Redesigning a minibinder against cytochrome c553

A tyrosine, offering both an aromatic ring and a hydroxyl group, sits in a loop of Campylobacter cytochrome c553 (soluble cytochrome f). The site around it mixes nonpolar side chains with several lysines and a glutamate.

Target sequence: MKIYHIATAVLALNFSLLAADGAAIYKKCAACHGEKADVKYANKVPALTSISKEDRIKALQGYKDGSNNNFGMGKVMQLHAKNLSDEDMATVSEYIDSLK

Starting 89-residue minibinder: SSRRRRLLRRIRRIKRKFRRLRQRILDKLFEAEAAGDEELEERALEAHARAVDAVAEMLALARQLTDEAVRRAEEVYRRAKQEVAPFLQ

All structures and effects on binding described here were computed from models, and none was measured. Each variant was built on the best design so far, called the reference, and its replacements were kept only if it ranked higher.

The binder met the site with two helices. Its first carried Arg22, Leu26 and Phe30, and its second carried Glu41, Leu45, His48, Val52, Val55 and Arg63.

The first variant put arginine in place of the binder's Glu41 and tyrosine in place of Arg63, which had formed salt bridges with target Lys75 and Glu35, respectively. With both in place, predicted binding was far weaker than for the reference. No reliable binding pose emerged. Setting a positive charge against a lysine while removing another charge pair probably cost too much.

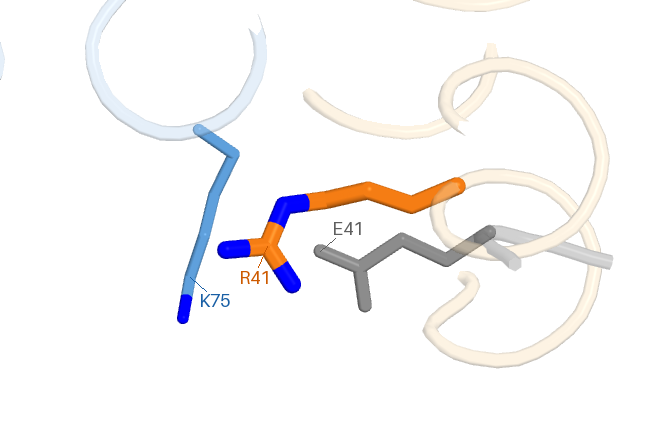
Arginine in place of Glu41 near target Lys75, with the old side chain gray, the new one orange and the target blue. The close-ups each come from a single predicted structure, whose polar contacts are dashed; the text counts only contacts that most of the models share.

Next came alanine in place of Leu29, which grazed target Val76 from the first helix, and glutamate in place of Asp53, a second-helix residue with no steady partner. The result was a looser predicted binder. Neither new residue held a contact. Elsewhere, binder Gln23 and Val52 reached target Ala42 and His80, while Leu26 and Leu45 lost target Met73 and Leu79, suggesting a shifted fit.

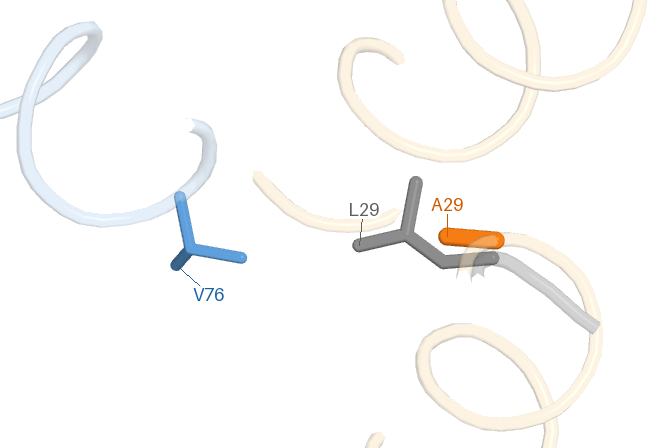
Alanine in place of Leu29, beside target Val76.

Aspartate in place of Glu41, the partner of target Lys75, was paired with glycine in place of Leu59, which brushed target Ala31 and Glu35. The computed verdict was a large loss, and the binder could not be placed with confidence. Aspartate has less reach than glutamate and glycine tends to destabilize helices, so either could have contributed.

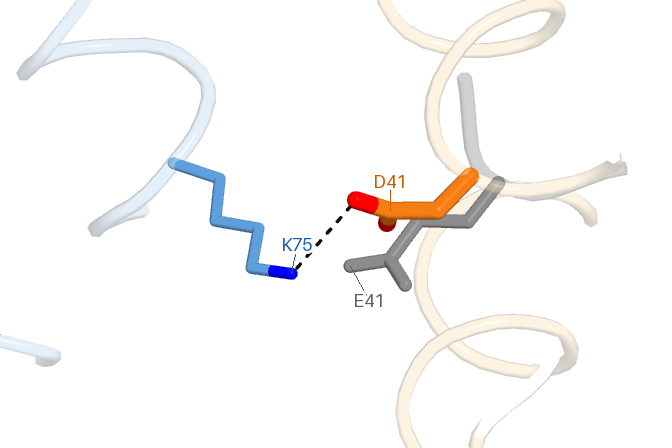
Aspartate in place of Glu41, beside target Lys75.

Another variant had leucine in place of Glu41 and phenylalanine in place of Leu45. Both old residues lay against target Lys75, and Leu45 also met Val76 and Leu79. Modelled target engagement was greatly reduced, with no dependable pose. Leucine could not keep the salt bridge, and the ring may have fitted the patch poorly.

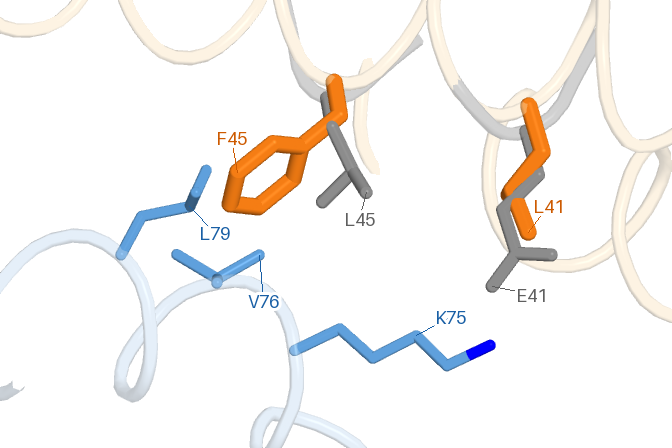
Phenylalanine in place of Leu45 and leucine in place of Glu41, overlaid on the earlier pose with target Lys75, Val76 and Leu79.

Aspartate in place of Glu41, opposite target Lys75, was then combined with valine in place of Leu59, at the fringe of target Ala31 and Glu35. Carrying these, the predicted complex appeared far less stable than the reference, and its arrangement was uncertain. A loss without glycine cast suspicion on the aspartate, although valine is also a mediocre helix former.

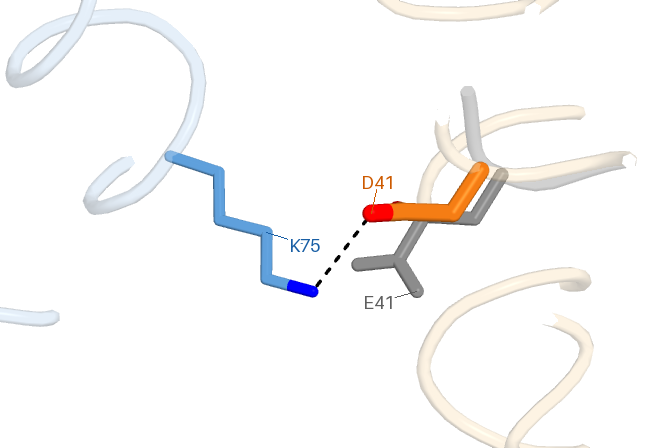
Aspartate in place of Glu41, with target Lys75.

The next replacements were tryptophan in place of Phe30, which rested on target Met73, and valine in place of Ala56, which just reached target Ala31. With these, predicted binding was stronger, and the variant became the reference. Trp30 lay against target Lys44 and hydrogen-bonded to the backbone of Gly72. Val56 met target Lys28, as did binder Val52, which left target Cys32. Tryptophan's ring NH donates a bond that phenylalanine cannot, and valine offers more surface to a lysine's hydrocarbon stem, so both plausibly helped.

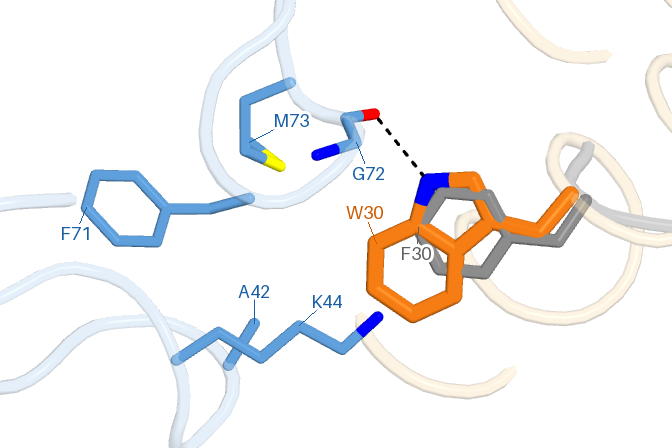
Tryptophan in place of Phe30, among target Lys44, Phe71, Gly72 and Met73.

Alanine in place of binder Glu31 and aspartate in place of Ala49 changed two positions without lasting target contacts. The resulting binder was predicted to be tighter, and both were carried forward. The new alanine stayed out of contact, while Asp49 formed a salt bridge with target Lys28. That charge pair was the likelier cause, though it was never tested alone.

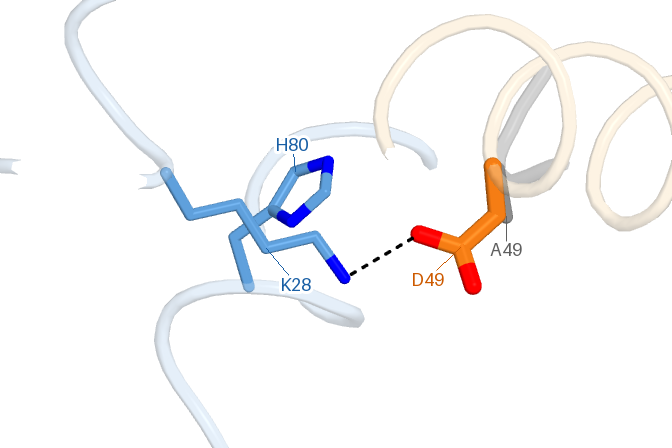
Aspartate in place of Ala49, near target Lys28 and His80.

Asparagine went in place of Glu41, which paired with target Lys75, and phenylalanine in place of His48, which touched and hydrogen-bonded to target Tyr41. The prediction was a large loss. Asn41 still met Lys75 through packing and a hydrogen bond, Phe48 settled on target Val76, and binder Trp30 lost target Lys44. Giving up both a charge pair and the bond to the tyrosine probably outweighed the new packing.

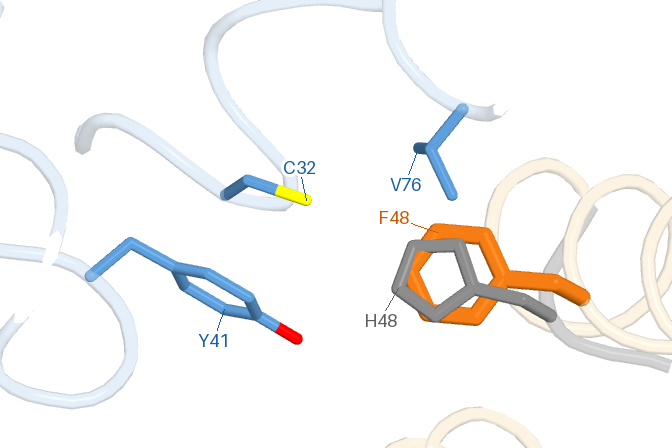
Phenylalanine in place of His48, among target Cys32, Tyr41 and Val76.

Arginine in place of His48, the partner of target Tyr41, came with alanine in place of Val56, which leaned on target Lys27 and Lys28. Computed engagement fell far below that of the reference, and no trustworthy pose was found. A long, charged arginine may not have suited the histidine's space, and alanine offered the lysines less surface.

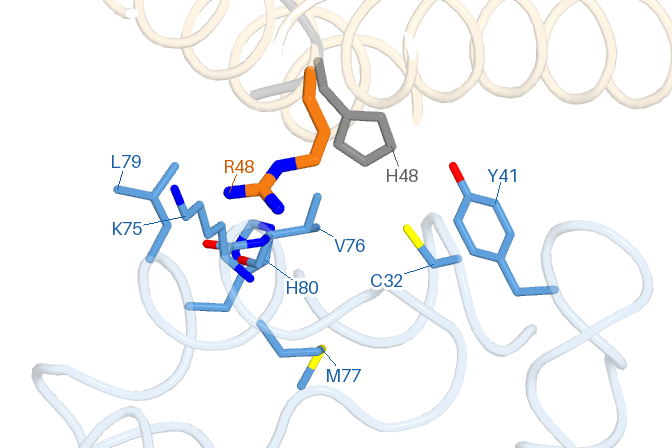
Arginine in place of His48, overlaid on the earlier pose with target residues including Cys32, Tyr41, Val76 and His80.

Glycine in place of Leu45, which covered target Lys75 and Val76, was joined by threonine in place of His48, which bonded to target Tyr41. Carrying these, the modelled complex appeared much less stable and had no well-defined pose. Shrinking side chains on adjacent helical turns likely hollowed out the binding face.

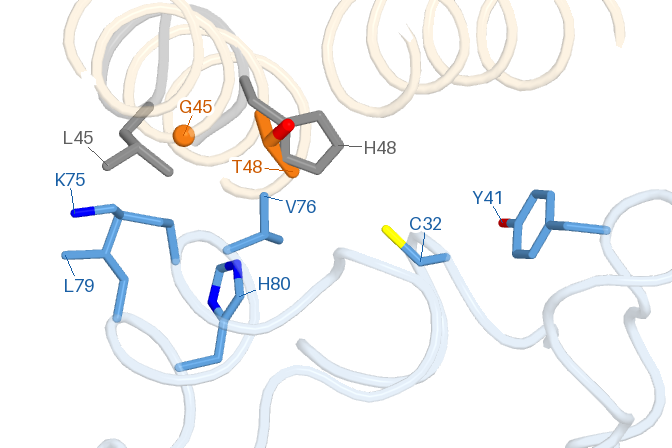
Threonine in place of His48 and glycine in place of Leu45, near target Tyr41, Lys75, Val76 and Leu79.

Then came leucine in place of Arg22 and histidine in place of Leu59. Arg22 had touched target Tyr41 and bonded to the backbone of target Ala31, while Leu59 skimmed target Ala30, Ala31 and Glu35. With these in place, expected binding was stronger, making this the reference. Leu22 kept the tyrosine contact, and His59 rested against Ala30 and Glu35. Binder Lys15 gained a salt bridge to Glu35 and Val52 reached target Ala31, while His48 retained only its hydrogen bond to Tyr41. Closer contact around Glu35 may have more than repaid the lost backbone bond.

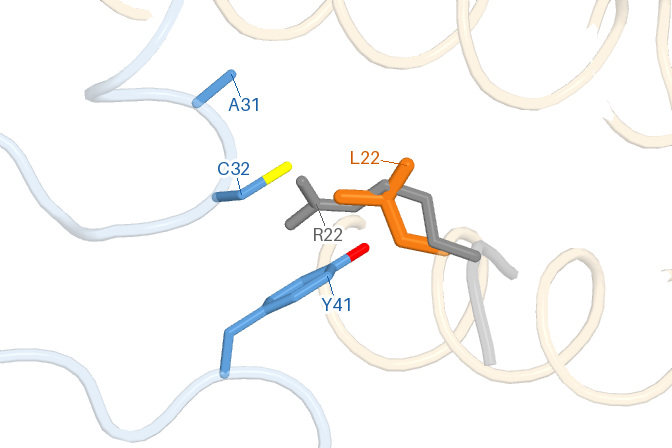
Leucine in place of Arg22, beside target Ala31, Cys32 and Tyr41.

Phenylalanine in place of Leu22, which sat on target Tyr41, was evaluated with asparagine in place of Gln23, which lightly touched target Ala42. This gave a looser predicted binder. Phe22 met both Tyr41 and target Cys32, and Asn23 stayed marginal. Binder His48 and Val52 gained target Val76 and His80, but Asp49 lost its bridge to target Lys28. The larger ring may have nudged the binder away from that pairing.

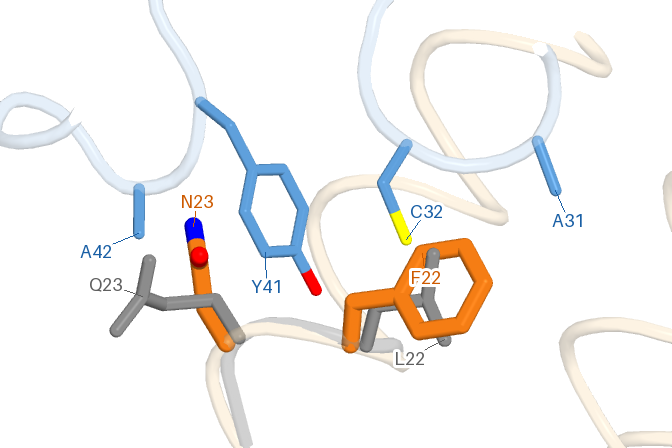
Phenylalanine in place of Leu22 and asparagine in place of Gln23, with target Ala31, Cys32, Tyr41 and Ala42.

Arginine in place of Leu45, which contacted target Lys75 and Val76, accompanied asparagine in place of Asp49, the partner of target Lys28. The computed verdict was a heavy loss. Arg45 lay against Lys75, bringing like charges together. Asn49 touched target Leu79 and held Lys28 by a hydrogen bond instead of a salt bridge. The electrostatics probably worsened at both lysines.

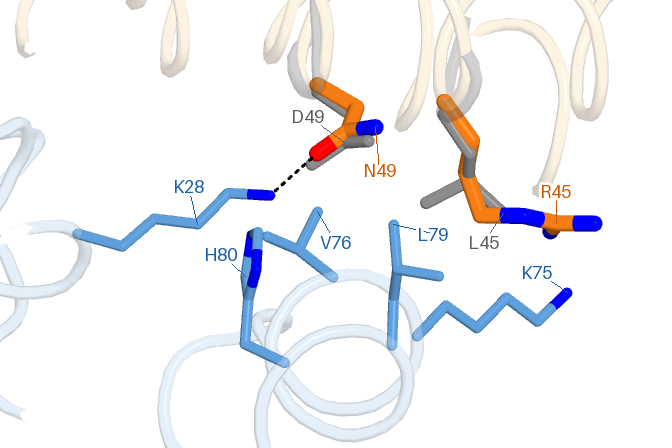
Arginine in place of Leu45 and asparagine in place of Asp49, near target Lys28, Lys75, Val76 and Leu79.

In the first helix, isoleucine went in place of Leu26, which spanned target Tyr41 and Met73, and tyrosine in place of Glu33, which lay against target Lys75. Predicted engagement was sharply reduced. Ile26 kept the same partners, whereas Tyr33 only grazed target Asn69. Removing an acid beside Lys75 may have mattered, as may isoleucine's branching close to the helix backbone.

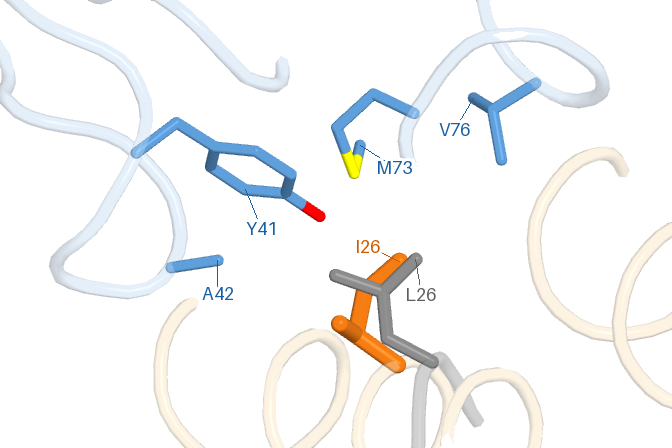
Isoleucine in place of Leu26, among target Tyr41, Ala42, Met73 and Val76.

Alanine in place of Leu29, at the edge of target Val76, was combined with aspartate in place of Glu41, which bridged to target Lys75. Carrying these, the modelled complex appeared far less stable than the reference. Ala29 fell out of contact, yet Asp41 kept the salt bridge, so the contacts did not explain a loss this large.

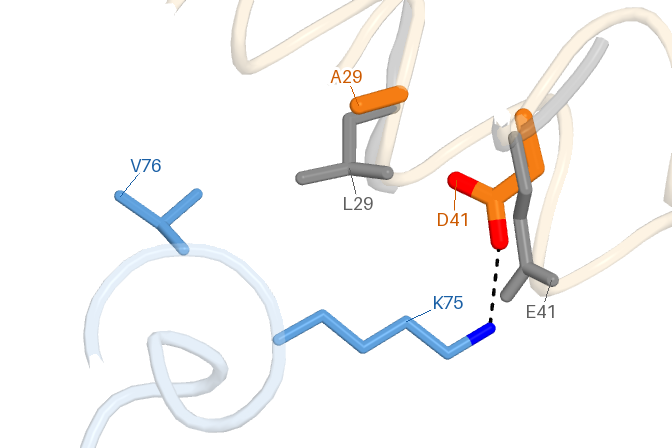
Aspartate in place of Glu41 and alanine in place of Leu29, beside target Lys75 and Val76.

Methionine in place of Leu22, on target Tyr41, was paired with arginine in place of His59, on target Ala30 and Glu35. With these, predicted binding was weaker than for the reference. Met22 kept the tyrosine contact, and Arg59 formed a salt bridge to Glu35 as binder Lys15 lost its own. The arginine seemed merely to exchange one bridge for another while giving up the histidine's packing.

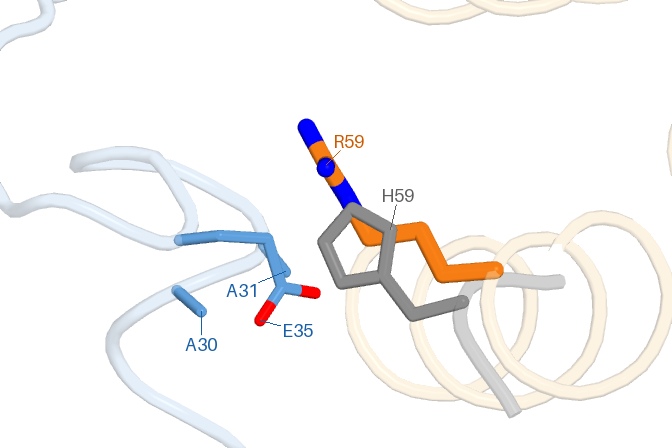
Arginine in place of His59, near target Ala30, Ala31 and Glu35.

The best design overall was the eleventh variant, carrying Leu22, Trp30, Ala31, Asp49, Val56 and His59. It was predicted to bind far better than the start, with a confidently modelled interface.

Final sequence: SSRRRRLLRRIRRIKRKFRRLLQRILDKLWAAEAAGDEELEERALEAHDRAVDAVVEMHALARQLTDEAVRRAEEVYRRAKQEVAPFLQ

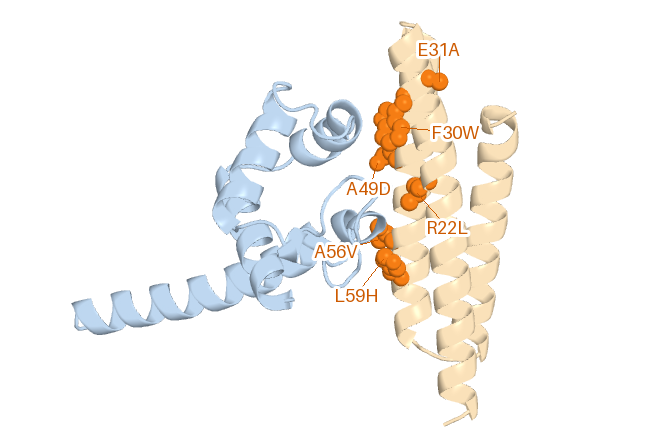
The final complex, with the target pale blue, the binder pale orange and side chains that differ from the start as orange spheres.

Because replacements came in pairs, preferences at single positions remained inferences. The predictions favored binder acids facing the target's lysines, with Glu33 and Glu41 at Lys75 and Asp49 and Asp53 at Lys28, and they favored Lys15, His59 and Arg63 around target Glu35. Target Tyr41 was best served by leucines at binder positions 22 and 26 and a hydrogen-bonding histidine at 48. Tryptophan at 30 suited the target's loops, while the binder's aliphatic Leu45, Val52, Val55 and Val56 covered its helical surface.

The predictions argued against replacing binder Glu41, even with aspartate, or Leu45 or His48, since every variant that did so fared far worse. They also disfavored variants with positive charge beside target Lys75, glycine in the second helix, or new contacts gained at the expense of an existing salt bridge.